Substitutions in an antibody Fv against a bacterial PTS EIIB domain

The target was a bacterial PTS EIIB type-2 domain-containing protein: MKRIYVACGSGVATSQTVASKIGSMCEDEGLDVAVEAVDIKSLESIIDQCDIYVSIVSSGANNWNVPTISGIPFLTGVGMDEEFAKLKELLKS

The starting Fv had heavy (HC) and light (LC) chains, each numbered sequentially: VH: QVQLVQSGAEVKKPGASVKVSCKASGYTFLSSAINWMRQAPGQGLEWMGWIIVVIDEITYADKFQGRVTFTLDTSISTAYMELSRLRSDDTAVYYCARNDIEVQPHIIDKWGQGTLVTVSS VL: DVVMTQSPLSLPVTLGQPASISCRSSQSLLDSEGKNQLHWYLQKPGQSPQLLIYLGSNLAWGVPDRFSGSGSGTDFTLKISRVEAEDVGVYYCMQFYKTPLTFGQGTKLEIK

Modelled complex:
């Protein structure tokens, strides 16, 4: 089971919306994942506990040594399939 | 009642810049994305990009990258679009429009009244 | 970029008669959640566009039920069962599948 963290600087509600969307899409395809919205202020201390990070902001200040995708397509619904395909590729590794 | 009210018509010379405002009311401004479109006289609609208000994240259409800037003033629920290095083919009606990303993110459901920008020498 | 192609571009219609507008996309607009990311707008003379139909087939608030949308994937149709004078304007389809968001060329509906 892979762990996915979702974080947003603007608050937990946005992170929870994206985490729920990704979790639903993974469940629909039978992917065994744990998706969790986390507080961005806690991220440095817990980031090594996840296999994939989903960033809702495009800031380069959060360069972590964890495979990363954008959460923005899951928030807007635009480009969502392309970004989900990236996630699925990362889950294979 | 959701409203988007834009600034008035502008006449500019080639090489100048224009800044169009879009003031929102009747809904939670932070929950929206503000799209910018334009429509040249007698032509169709063209998407210029959007700004997602709650996270202050912008996407510009490639055609406008480098000439357009989107900004916000959340204290007065206002979005701005600035287009620089104006050319005569930038003459168009410019629209702002919103989608509520917390309720129906897929739906651009409210448009401003439009702002005519005329670029002539 | 997703290219949206409407036909016809000009649609003269007799009052009370049906009208049909086609919209085709250069790629499928059906997302992995089963939603068609295609919307229809009407721009009445001198006005900004207004939403008519979202996600292929859902009527927007306040839109008369003589409007309907159908289709999936790449081929979409807007129908008006009985055209009224207030339906005059330019109809646009728009895709919301991926950036840049793109519109069809528009179909000008006018009463003949």
């Amino acid at each position: 089971m892979k762990r996915i963290y979702v974080a947003c600087g603007s608050g937990v509600a946005t992170s929870q919306t994206v985490a729920s969307k990704i979790g639903s899409m993974c469940e629909d395809e039978g992917l065994d994942v744990a998706v969790e919205a986390v507080d961005i202020k806690s991220l440095e201390s817990i980031i090594d506990q996840c296999d994939i990070y989903v960033s809702i902001v495009s800031s380069g200040a959060n360069n972590w040594n964890v495979p990363t995708i954008s959460g923005i397509p899951f928030l807007t619904g635009v480009g969502m399939d392309e970004e989900f395909a990236k996630l699925k590729e990362l889950l294979k590794s | 009642q959701v409203q988007l009210v834009q600034s008035g018509a502008e006449v500019k010379k080639p090489g100048a810049s224009v800044k169009v405002s879009c003031k929102a009311s009747g809904y939670t401004f932070l929950s929206s994305a503000i799209n910018w479109m334009r429509q040249a006289p007698g032509q169709g609609l063209e998407w210029m990009g959007w700004i997602i208000v709650v996270i202050d994240e912008i996407t510009y259409a490639d055609k406008f990258q480098g000439r357009v800037t989107f900004t916000l003033d959340t204290s007065i629920s206002t979005a701005y679009m600035e287009l620089s290095r104006l050319r005569s083919d930038d003459t168009a009606v410019y629209y702002c429009a919103r989608n509520d990303i917390e309720v129906q993110p897929h739906i651009i459901d409210k448009w401003g009244q439009g702002t005519l920008v005329t670029v002539s020498s | 970029d997703v290219v949206m192609t409407q036909s016809p571009l000009s649609l003269p219609v007799t009052l009370g008669q049906p009208a049909s507008i086609s919209c085709r996309s250069s790629q499928s607009l059906l997302d992995s959640e089963g939603k068609n990311q295609l919307h229809w707008y009407l721009q009445k003379p001198g006005q900004s566009p207004q939403l008519l139909i979202y996600l292929g087939s859902n009527l927007a608030w306040g839109v008369p039920d003589r409007f309907s949308g159908s289709g999936s994937g790449t081929d979409f149709t807007l129908k008006i069962s009985r055209v009224e004078a207030e339906d005059v304007g330019v109809y646009y389809c728009m895709q919301f599948y991926k950036t840049p968001l793109t519109f069809g060329q528009g179909t000008k509906l006018e009463i003949k």

All structures and binding effects described here were predicted computationally rather than measured.

The first variant changed LC Y to E at position 97 and T to L at position 99. Y97 had packed against and hydrogen-bonded to target D81, with a backbone bond to target G79, while T99 grazed target V78. Predicted affinity was lower than for the starting baseline. L99 packed on V78 and the backbone bond survived, but E97 put a negative charge beside D81, probably a repulsive pairing.

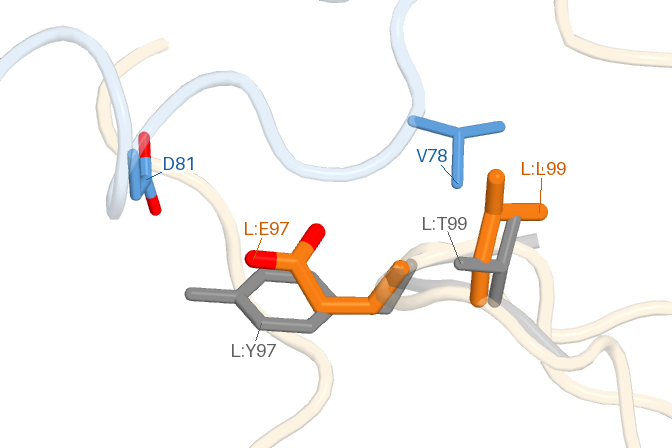
LC Y to E at position 97 and T to L at position 99 near target V78 and D81, with old side chains gray, new ones orange and target residues blue. These views use one predicted model apiece and draw its polar contacts as dashes; the text goes by what most predictions agree on, which may be fewer bonds.

The next variant combined HC W to Y at position 50, HC I to M at position 55 and LC F to I at position 96. On the target, W50 had covered T76 and V78, I55 had met I56 and I72, and F96 had rested on V78. Computed binding went down sharply. M55 additionally reached target C8 and L75, but Y50 and I96 made only glancing contacts. Looser packing around T76 and V78 may have been responsible.

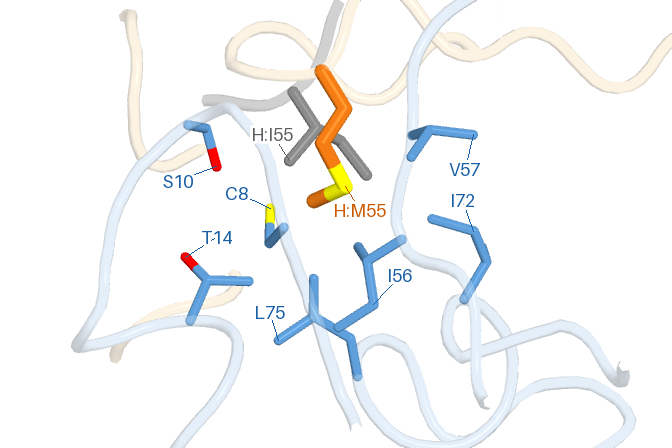
HC I to M at position 55, with target C8, I56, I72 and L75.

HC I to W at position 52 replaced a residue that lay against target T76. This variant scored far below the baseline and could not be placed reliably on the target. The site probably lacked room for an indole ring.

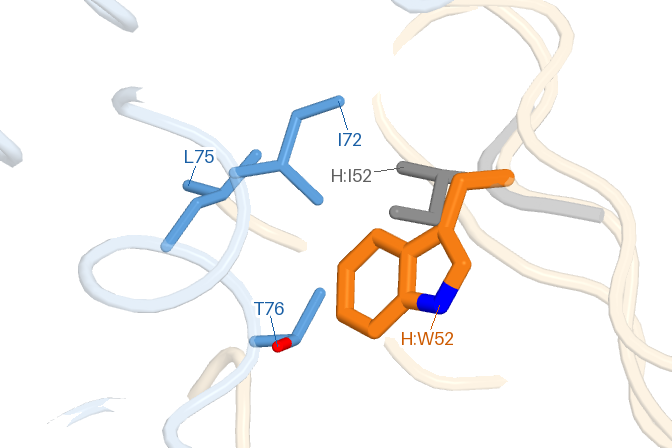
HC I to W at position 52, with target I72, L75 and T76.

LC L to D at position 30 was paired with LC Y to H at position 97. L30 had brushed target D81, the hydrogen-bond partner of Y97. Predicted affinity was lower. H97 kept the packing and the backbone bond but not the bond to D81, and D30 brought another acid near that residue. Either change could have contributed.

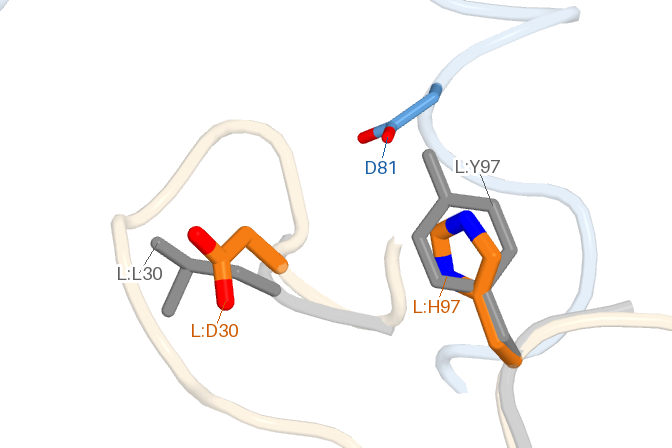
LC Y to H at position 97 and L to D at position 30, beside target D81.

Another variant carried HC E to I at position 57, LC E to D at position 33 and LC T to W at position 99. E57 had hydrogen-bonded to target S58 and packed on it, V57 and I72. E33 had formed a salt bridge with target K21 and touched M80, and T99 had grazed target V78. Computed binding went down steeply, and no dependable arrangement emerged. Lost polar contacts and crowding by tryptophan were both plausible causes.

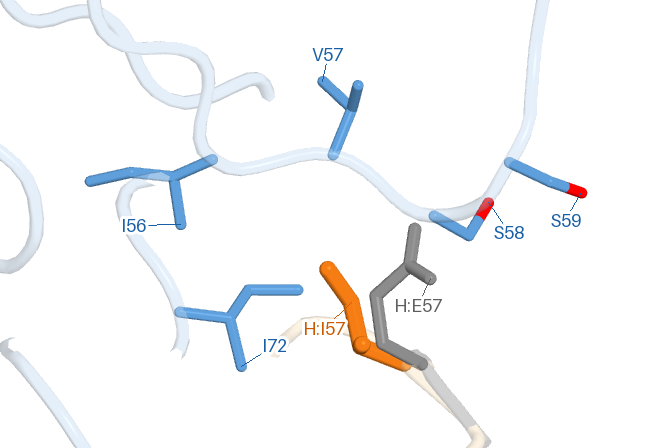
HC E to I at position 57, with target V57, S58 and I72.

HC V to I at position 54 came with LC D to S at position 31. V54 had skimmed target S10 and T14, and D31 had packed on target M80. The pair scored above the baseline and was carried forward. I54 kept the same faint contacts, and S31 just reached target D81. HC H106 and LC Q37 gained hydrogen bonds to the target backbone at T76 and G77, respectively, although some packing on K21 and V78 was lost. Removing an acid near D81 may have helped, but neither substitution was tested alone.

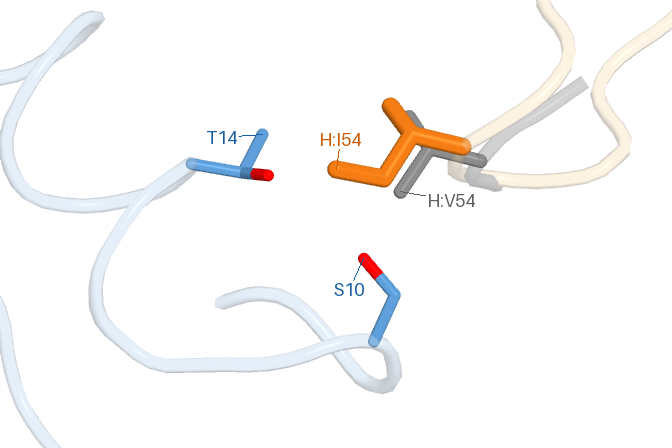
HC V to I at position 54, beside target S10 and T14.

LC Y to F at position 97 removed only the hydroxyl from the residue that bonded to target D81. Predicted affinity was lower than for the new baseline. F97 retained the backbone bond to target G79 but lost both the bond and the packing with D81, suggesting that the hydroxyl helped hold the ring against this acid.

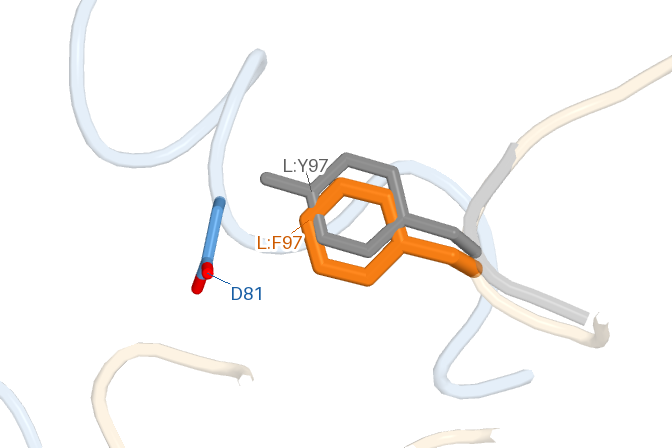
LC Y to F at position 97, beside target D81.

HC Q to Y at position 104 was then tried with LC S to Y at position 32. Q104 had lightly touched target L75, and S32 had bonded to target D81 through both backbone and side chain. Computed binding was essentially unchanged, and the baseline stayed. Y104 found no stable partner, while Y32 kept the backbone bond and packed on target M25, E29 and F84. That packing perhaps offset the loss of the serine side-chain bond and of the bond from HC H106 to target T76.

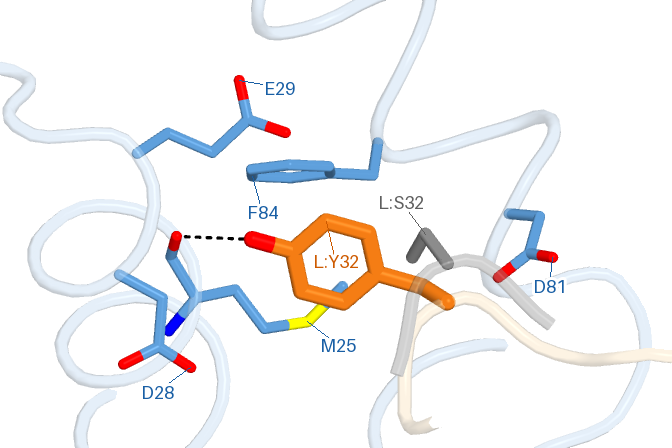
LC S to Y at position 32, with target M25, E29, D81 and F84.

LC S to Y at position 32 recurred alongside HC W to D at position 50 and LC L to F at position 101. S32 had bonded to target D81, W50 had covered target T76 and V78, and L101 had lain at the edge of V78. The variant scored far below the baseline, and its placement was uncertain. Putting a small acid against V78 in place of a large ring was a likely, though unproven, cause.

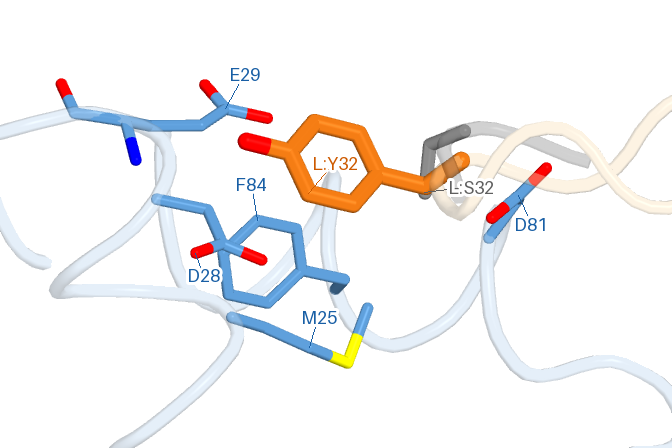
LC S to Y at position 32, overlaid on the baseline pose, with target M25, E29, D81 and F84.

LC S to R at position 32 and Y to F at position 97 replaced two side chains that hydrogen-bonded to target D81. Computed binding went down. R32 formed a salt bridge with target E29 and packed on M25, D81 and F84, but both side-chain bonds to D81 disappeared. Since F97 had been unfavorable alone, the arginine was not necessarily at fault.

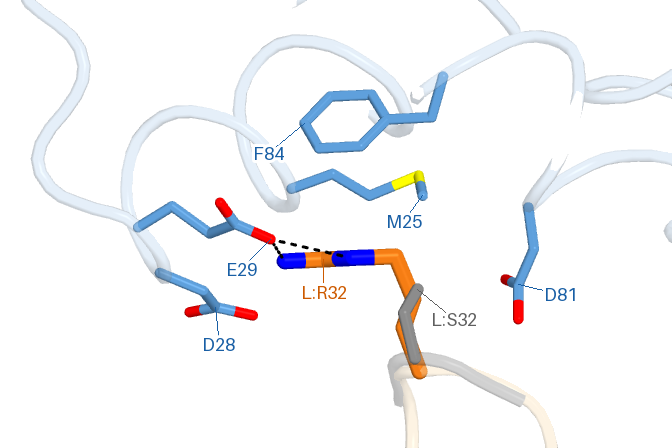
LC S to R at position 32, with target M25, E29, D81 and F84.

HC H to N at position 106 accompanied LC Y to R at position 97. H106 had bonded to the target backbone at T76 and packed on V78, while Y97 had held target G79 and D81. Predicted affinity was lower. Both new residues kept their bonds to the target backbone, and R97 formed salt bridges with target D81 and E82. These apparently did not make up for losing the tyrosine, the histidine packing and the bond from LC Q37 to target G77.

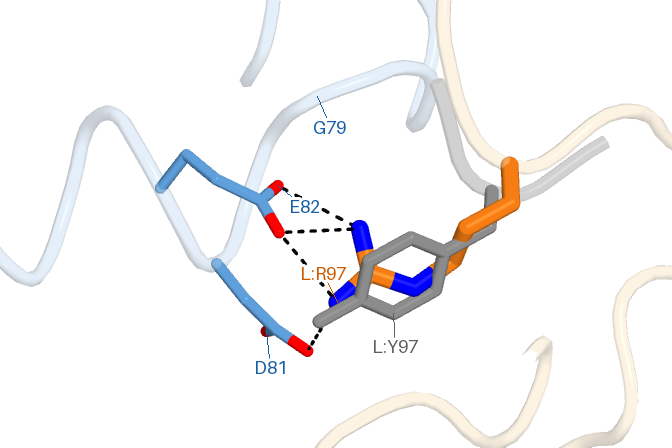
LC Y to R at position 97, with target G79, D81 and E82.

LC S to I at position 32 was tested alone, again replacing the serine bonded to target D81. Computed binding went up, and this variant became the baseline. I32 kept the backbone bond and packed on target D81 and F84, while HC H106 gained a bond to the backbone of target L75. Nonpolar contact with F84 seemed to be worth more than the serine hydroxyl.

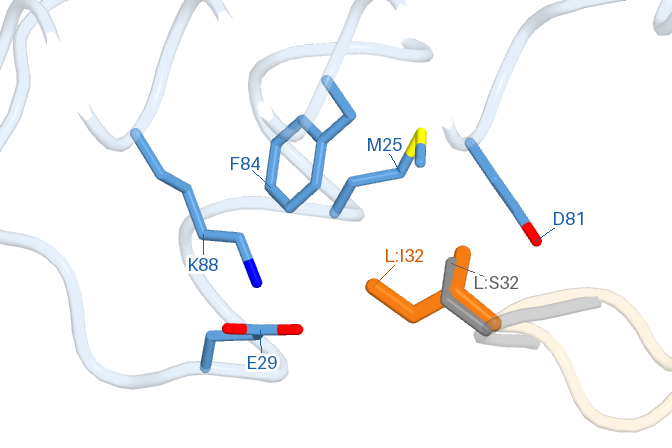
LC S to I at position 32, with target D81 and F84.

A further variant changed HC E to D at position 57, E to L at position 102 and H to E at position 106. In the baseline, E57 had packed on target I72, E102 had lacked a consistent partner, and H106 had engaged target L75 and T76. It scored about level with the baseline and was not kept. D57 packed on target S58 and I72, L102 brushed target T14, T17 and L75, and E106 lost the bond to L75 and only grazed T76. Small gains and losses may have cancelled.

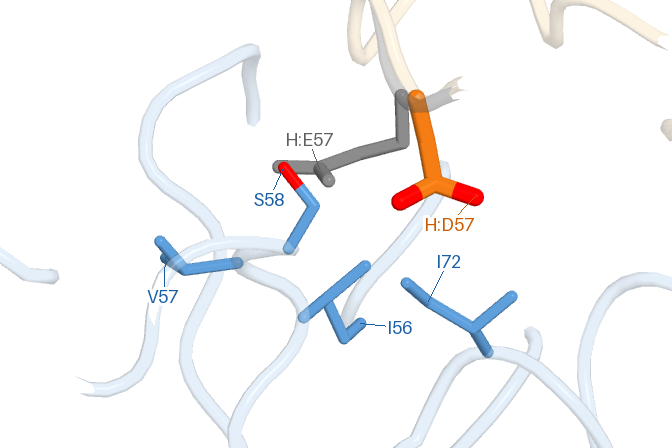
HC E to D at position 57, with target S58 and I72.

LC F to S at position 96, K to R at position 98 and T to L at position 99 were introduced together. F96 had packed on target V78, T99 had grazed it, and K98 had formed a salt bridge with target E82. Predicted affinity was higher, and all three entered the baseline. S96 barely reached target G77 and V78, but L99 now packed on V78, and R98 added packing to the salt bridge. These gains may have outweighed the contacts lost by LC position 96 and HC H106, although no single substitution could be credited.

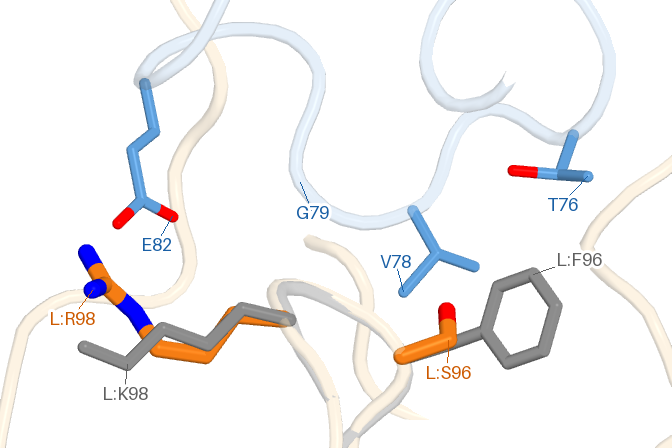
LC K to R at position 98 and F to S at position 96, with target V78 and E82.

HC I to D at position 55 was combined with LC R to L at position 98. I55 had packed on target I56 and I72, and R98 had paired with target E82. The variant scored below the baseline. D55 hydrogen-bonded to target S10 and S58 and still touched I56, but lost I72, while L98 packed on E82 without a salt bridge. The new polar bonds probably did not repay the lost hydrophobic contact and charge pair.

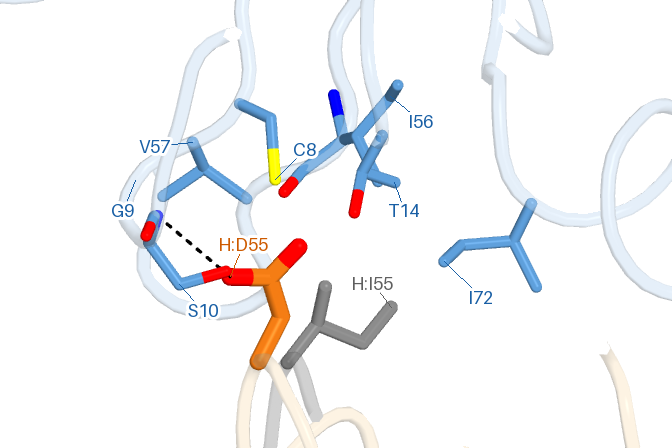
HC I to D at position 55, with target S10, I56 and I72.

The best design therefore carried HC I54 and LC S31, I32, S96, R98 and L99. It scored far above the starting Fv, and its interface was predicted with confidence.

Its sequence was: VH: QVQLVQSGAEVKKPGASVKVSCKASGYTFLSSAINWMRQAPGQGLEWMGWIIVIIDEITYADKFQGRVTFTLDTSISTAYMELSRLRSDDTAVYYCARNDIEVQPHIIDKWGQGTLVTVSS VL: DVVMTQSPLSLPVTLGQPASISCRSSQSLLSIEGKNQLHWYLQKPGQSPQLLIYLGSNLAWGVPDRFSGSGSGTDFTLKISRVEAEDVGVYYCMQSYRLPLTFGQGTKLEIK

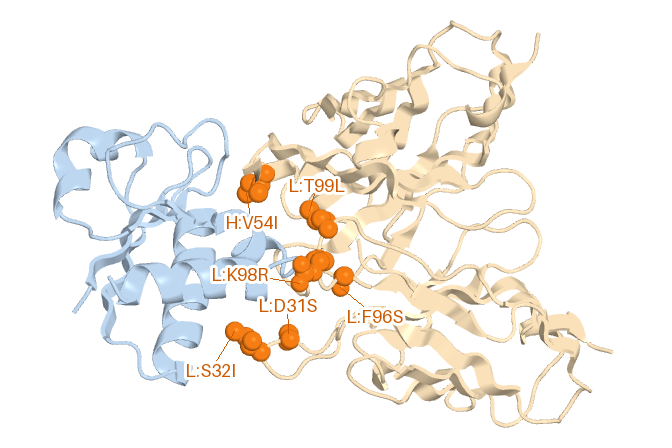
The final complex, with the target pale blue, the binder pale orange and side chains that differ from the start as orange spheres.

Overall, the predictions favored nonpolar cover over target L75 to V78, supplied by HC W50, I52, I101 and P105 and LC L99 and L101, with HC H106 and LC Q37 bonding to the backbone of that stretch. Nearby, they favored hydrophobic HC I55 against target I56 and I72, and an acid at HC position 57 beside target S58. Around target D81, the preferred residues were tyrosine at LC position 97, for its hydrogen bond, and isoleucine at LC position 32, which also reached target F84. Complementary charges completed the modelled interface, with LC R98 facing target E82 and LC E33 facing target K21.

The predictions argued most directly against tryptophan at HC position 52 and against removing the hydroxyl of LC Y97. With less certainty, because the substitutions came in groups, they also disfavored shrinking HC W50, placing acids near target D81 or at HC position 55, and giving up the salt bridge to target E82.